Side chains at the interface of a minibinder and a DUF5678 protein

The target is a bacterial protein containing a DUF5678 domain, and the sequence used here may be just one domain of it.

Target sequence: MTDEEALEKNLTLSFEFSLYLMEHPEFASKIPDRSRIVLLPGDDPELARTNQEIADKAKRFDDEPDRPVVFVTFDRLLPAHSRIERPRLTTPPEIRSAA

The site combines the target's first helix, which offers hydrophobic side chains among acidic ones, with a strand and nearby loops. The binder is an 85-residue helical miniprotein that meets it mainly through helices 1, 4 and 5.

Starting binder sequence: MSLNESAREAFQKLLKEGKAEKIYEAFREVETVEELKKFLEELREKYGLSRDEAIAILMGFAFFLDVKGDSKGAKRHRELLKKLQ

Folding the sequences together gives this model.
Amino acid sequence: MTDEEALEKNLTLSFEFSLYLMEHPEFASKIPDRSRIVLLPGDDPELARTNQEIADKAKRFDDEPDRPVVFVTFDRLLPAHSRIERPRLTTPPEIRSAA
Amino acid sequence: MSLNESAREAFQKLLKEGKAEKIYEAFREVETVEELKKFLEELREKYGLSRDEAIAILMGFAFFLDVKGDSKGAKRHRELLKKLQ
């Protein structure tokens, strides 16, 4: 995975997680102040490994040795809504009467 | 369309056009509430964003500071954004 690919994916993950926290204040309240947040997507193990490596590097230069580290795991991002409902592939269109 | 859906569309457009990283880097340099107010106004005018859309996008960038390992910067920027709200 290139650095540019990881950047774009993490910008998206960070944005989506921030929306989740705005919608779920009780979940947000469980995250200690000043925590380092490590996002671990379950459907993208290469990105999850990259994010762990970023967190490990940040720890080496961290001036706060007792900083809480929070690992946020999730299965996947839900797909964005599509306005198309029930698309079909046809050649030509098949029309069936209700039985 | 909900605020989150419109903010998501606006963010994806900025990302697709290659603008998101540049805006993020400029946002990192904002240090005061007055600087943030000016930055927000310029961002909204340049990209045609509502105030709430722009704030949602900037909140995402504040969290991206956490992902990059800069938890102090992330907290400072989130606190600045709260003072606007």

All structures and binding effects here are predicted from modelled interfaces, and none is measured. Each mutant is made from, and compared with, the parent sequence, meaning the best design so far. Replacements are always in the binder.

Does R8Y strengthen the binder's hold on the target? Result: No, predicted binding gets much weaker. In the parent, R8 on helix 1 lies against target F15 and E16 and forms a salt bridge with E16. The mutant has no reliable docked structure. Tyrosine cannot supply the charge, and its rigid ring may fit poorly where a flexible chain lay.

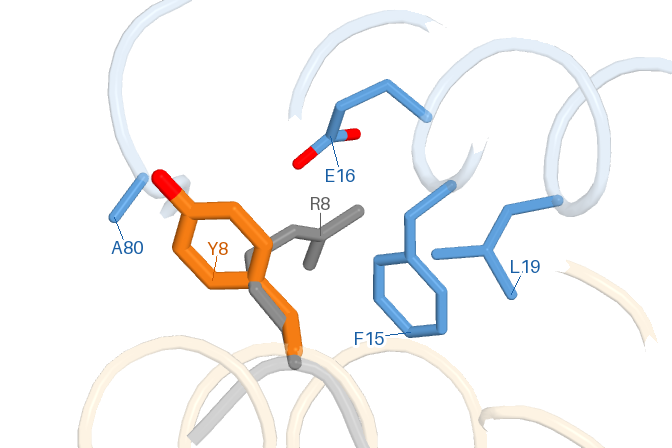
R8Y near target F15, E16 and L19, with the old side chain gray, the new one orange and target residues blue. Here and below, any dashes link polar atoms that lie close in one sampled model; some don't hold up in repeat predictions, and the text doesn't count them.

Gain, loss or no change from D66N? Result: A large predicted gain. D66 on helix 4 simply rests against target I37, whereas asparagine hydrogen-bonds to the backbone of target S35 and I37. Its amide can donate hydrogen bonds as well as accept them, which probably suits this exposed backbone better than a carboxylate does. Binder R78 also gains a salt bridge with target D33. D66N joins the parent sequence.

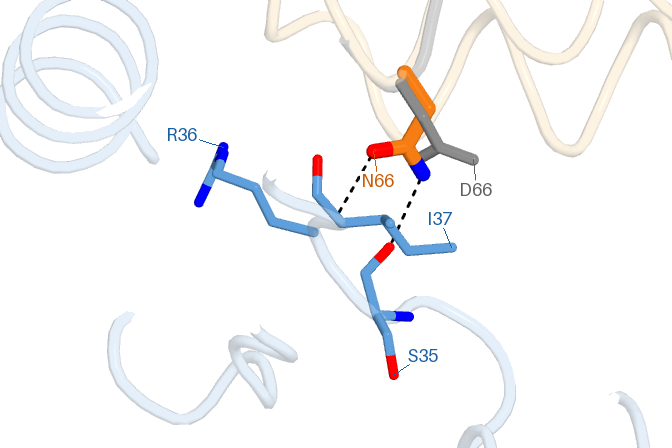
D66N beside target S35, R36 and I37.

Does R8K/F61W/N66Q hurt binding? Result: Yes, it is predicted to hurt badly. No dependable pose emerges. Lysine keeps the charge that faces target E16 but changes its shape, tryptophan enlarges the ring against target L11, and glutamine lengthens the amide's reach toward the target backbone. Any of these could be responsible, so the parent stays as it is.

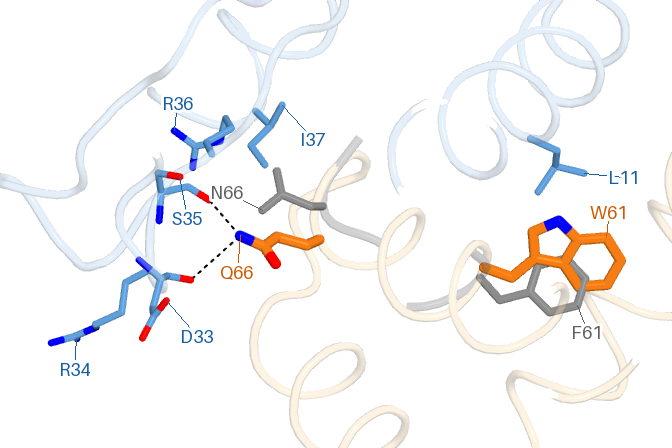
N66Q and F61W with target L11 and the stretch from D33 to I37.

How does N4I/F11W/G60T affect the favourability of binding? Result: It goes down sharply in the prediction. Isoleucine cannot keep binder N4's hydrogen bond to target E23. Binder F11 sits against target L11, T12 and F15, and G60 grazes target S14, F15 and S18, so added bulk may crowd either spot. The mutant cannot be placed with confidence, and the cause remains open.

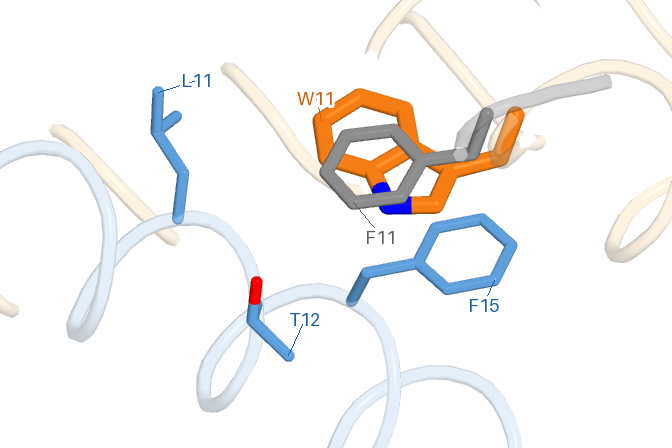
F11W beside target L11, T12 and F15.

Does the G60V/F64M/K68V variant gain or lose affinity? Result: It loses a great deal of predicted affinity. On helix 4, valine puts a branched side chain where glycine had none, methionine replaces a ring touching target L7, N10, L11 and S14, and K68 only brushes target I54 to begin with. Crowding at position 60 is plausible, but no trustworthy pose is available to confirm it.

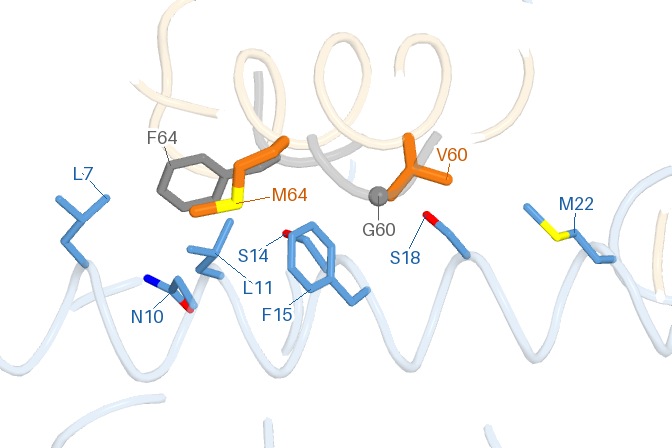
F64M and G60V with target L7, N10, L11, S14, F15, S18 and M22.

Does F61R strengthen binding? Result: No, modelled binding becomes far weaker. F61 on helix 4 leans on target L11, and with arginine the docking becomes uncertain. A charged group is probably a poor substitute for a nonpolar ring against leucine.

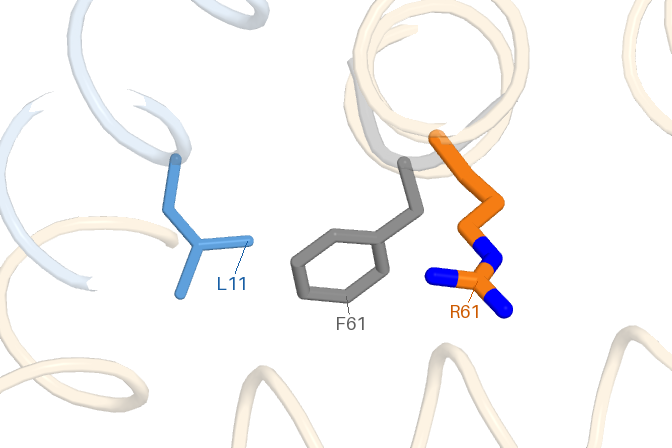
F61R next to target L11.

Gain, loss or no change from N4D/R8K/N66D? Result: A large predicted loss. The mutant has no convincing pose. N66D undoes the earlier gain and is a likely contributor. N4D also puts a negative charge by target E23, and R8K alters the partner of target E16, but their shares cannot be separated.

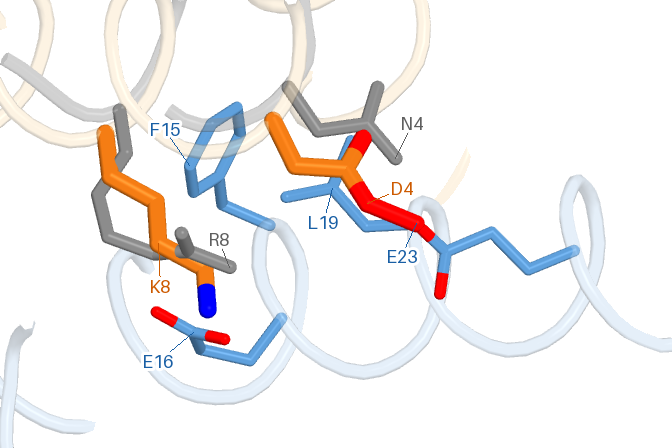
R8K and N4D with target F15, E16, L19 and E23.

Does G60A/F64A/L65P hurt binding? Result: Yes, the expected harm is large. The binder shifts on the target. Its A60 meets target F15, A64 trades the ring's broad packing for a backbone hydrogen bond to target S14, and P65 touches target N10, where L65 had no steady contact. Binder Y24 reaches target L7 and L11, but binder E21 nears the like-charged target E8 and N66 loses its backbone hydrogen bonds. Proline may distort helix 4, though it is not tested alone.

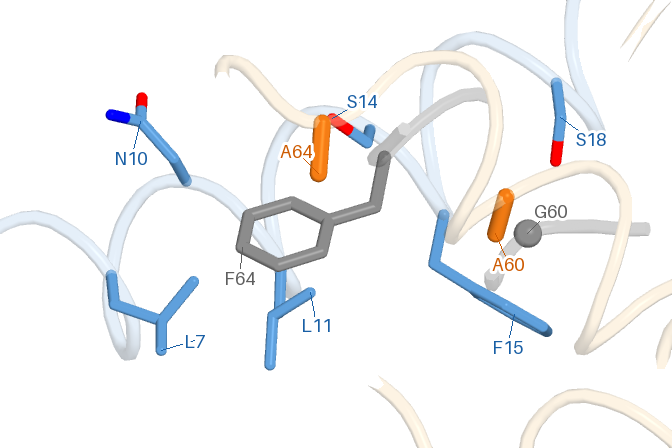
F64A and G60A with target L7, N10, L11, S14, F15 and S18.

How is the favourability of binding affected by R8E? Result: It is predicted to go down. Glutamate still touches target F15, but the salt bridge with target E16 gives way to neighbouring negative charges. Losing that bridge could contribute to both this result and that of R8Y, although the contacts do not explain why tyrosine fares worse.

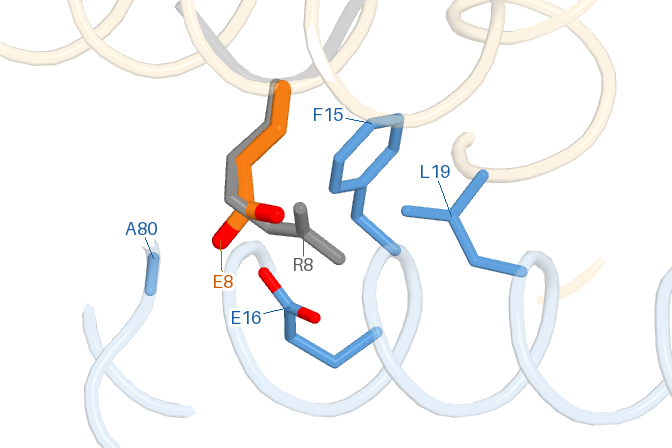
R8E near target F15, E16, L19 and A80.

Does the N66F variant gain or lose affinity? Result: Predicted affinity falls steeply. The ring rests on target S35 but cannot replace asparagine's hydrogen bonds to the backbone. Helix 5 also loses contacts: binder S71 leaves target R67, and binder K75 and R78 no longer pair with target D33.

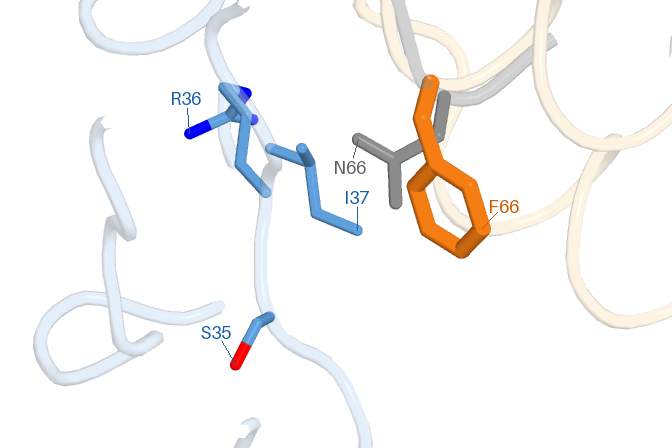
N66F beside target S35, R36 and I37.

Does R8G/L15I/R78W strengthen the binder's grip? Result: No, computed binding is much weaker. The replacements remove the arginines that pair with target E16 and D33, and reshape a light contact with target E8, L11 and T12. No credible pose results. The lost salt bridges are reasonable suspects, but no single replacement is isolated.

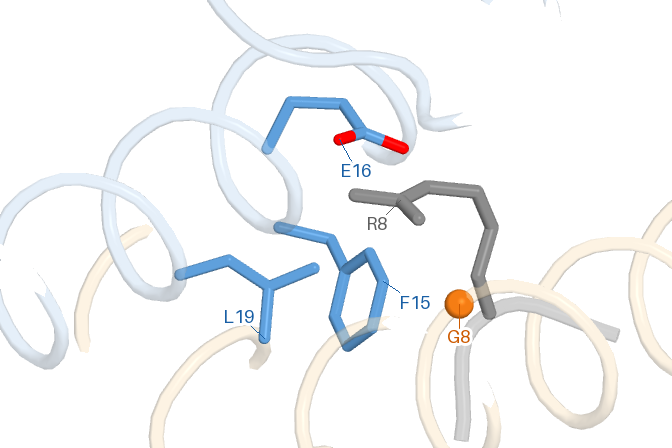
R8G near target F15, E16 and L19.

Gain, loss or no change from N4A/Q12E/S71G? Result: A large loss is predicted. Alanine gives up the hydrogen bond to target E23 and only skims it and target L19. Binder Q12 lightly touches target T12, while its replacement brings a negative charge near target E16. Glycine loses serine's contact with target R67, and the salt bridges to target D33 disappear.

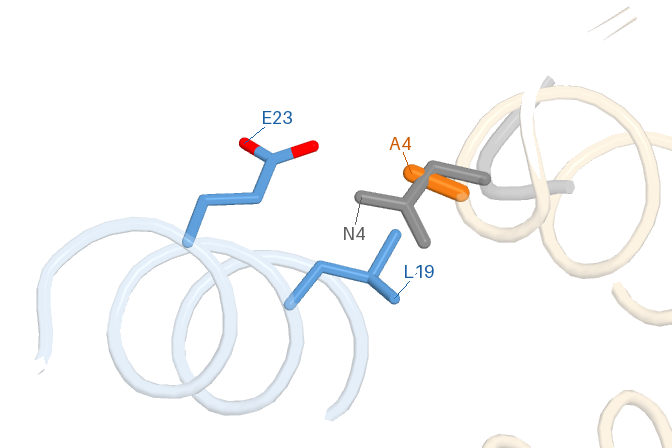
N4A beside target L19 and E23.

Does N66I hurt binding? Result: Yes, modelled binding suffers greatly. Isoleucine packs against target I37 but, like phenylalanine, has no side-chain hydrogen bonds to offer. Binder S71 now hydrogen-bonds to target R67 instead of packing on it, while binder V67 leaves target N10 and K75 leaves target D33. Hydrophobic contact seems unable to stand in for the amide.

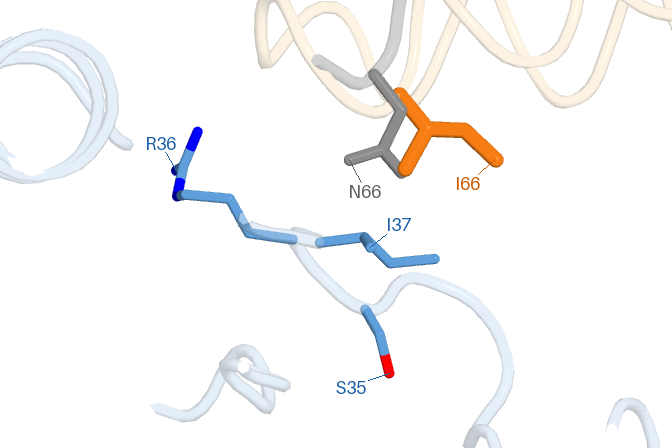
N66I beside target S35, R36 and I37.

How does S71G affect the favourability of binding? Result: It goes down in the model. This helix 5 position loses its contact with target R67, and binder K75 and R78 again part from target D33. Glycine may loosen the helix as well as removing a contact. The drop is smaller than with N4A/Q12E/S71G, suggesting that N4A, Q12E or both add a cost there.

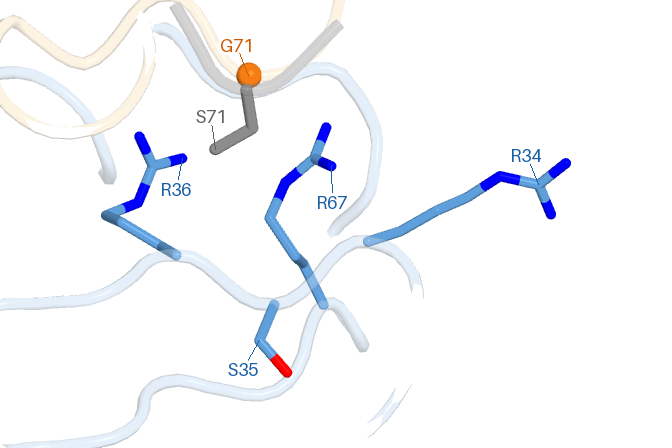
S71G with target R34, S35, R36 and R67.

Does the S71Y variant gain or lose affinity? Result: It gains predicted affinity. Serine touches only target R67, whereas tyrosine packs against target R36, A58, D62 and R67 and hydrogen-bonds to R36. A large ring with a polar tip appears to suit this partly charged patch, consistent with the loss when glycine empties it. S71Y is carried forward.

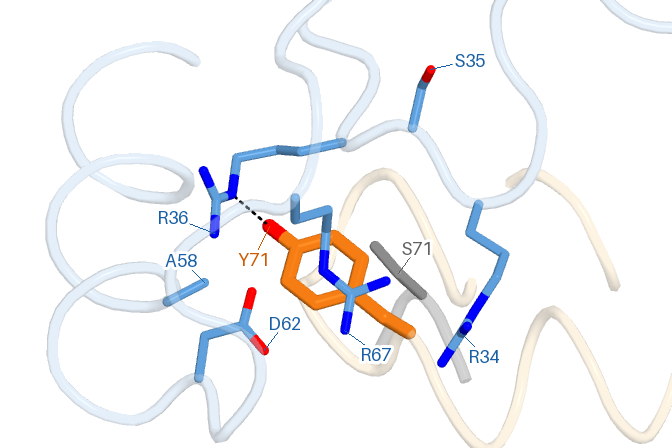
S71Y with target R34, S35, R36, A58, D62 and R67.

Does M59N/F63L/F64A strengthen binding? Result: Yes, binding is predicted to strengthen. Position 59 just brushes target S18 before and after. Binder L63 keeps the old ring's contacts with target S14 and F17, trading target L21 and I37 for S18. A64 only grazes target L11 and S14, and binder Y24 gains target L7, which F64 used to cover. Smaller side chains may let the helices settle together, but no one replacement can be credited. All three enter the parent sequence, so the earlier mutant containing F64A does not rule out alanine here.

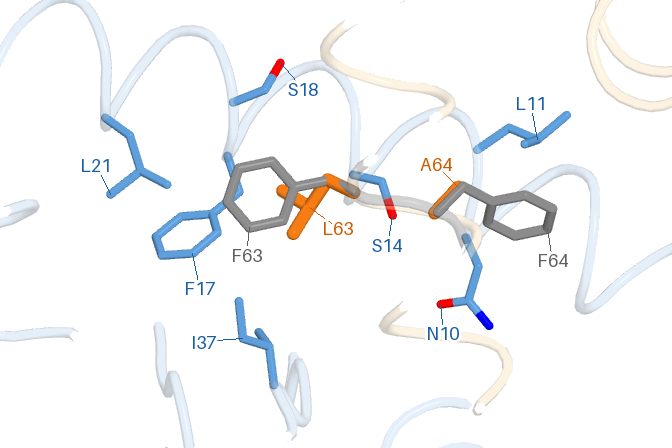
F63L and F64A with target N10, L11, S14, F17, S18, L21 and I37.

Gain, loss or no change from L15M? Result: Essentially no predicted change. Leucine and methionine on helix 1 both rest against target E8, so similar nonpolar chains seem to serve equally well. The parent keeps leucine.

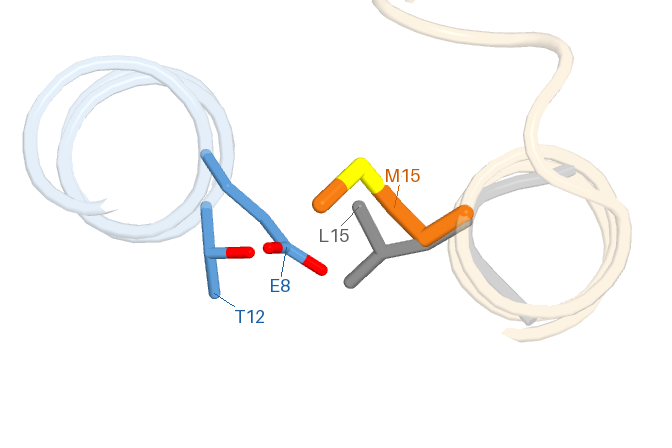
L15M beside target E8 and T12.

The best design overall is M59N/F63L/F64A/D66N/S71Y. It has a confidently modelled interface and is predicted to bind far better than the start.

Final binder sequence: MSLNESAREAFQKLLKEGKAEKIYEAFREVETVEELKKFLEELREKYGLSRDEAIAILNGFALALNVKGDYKGAKRHRELLKKLQ

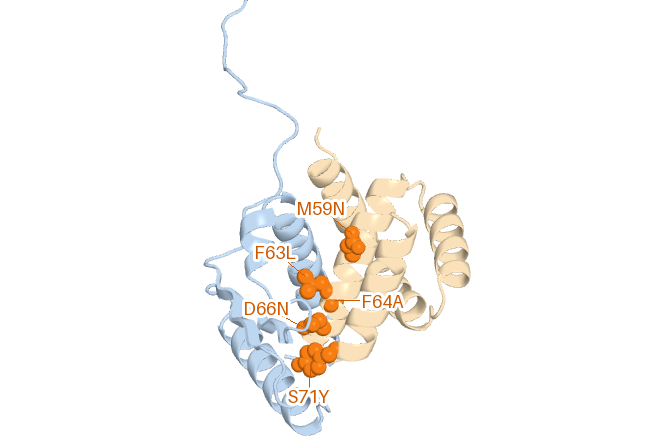
The final complex, with the target pale blue, the binder pale orange and side chains that differ from the start as orange spheres.

For this target, the predictions favour asparagine at binder position 66 to bond with the backbone of target S35 and I37, arginine at 8 to pair with target E16, and tyrosine at 71 against target R36, A58, D62 and R67. Along the target's first helix they favour keeping binder F61 on target L11, with binder N59, L63 and A64 supported only as a set. Binder N4, F11, Y24, V67, K72 and R78 supply further contacts, though none is tested alone, and position 15 accepts leucine or methionine.

The predictions argue against aspartate or hydrophobic side chains at binder position 66, glutamate or tyrosine at 8, arginine at 61 and glycine at 71. Less certainly, since these appear only in combinations, they discourage enlarging binder G60, putting proline in helix 4 and adding negative charge near target E16 and E23.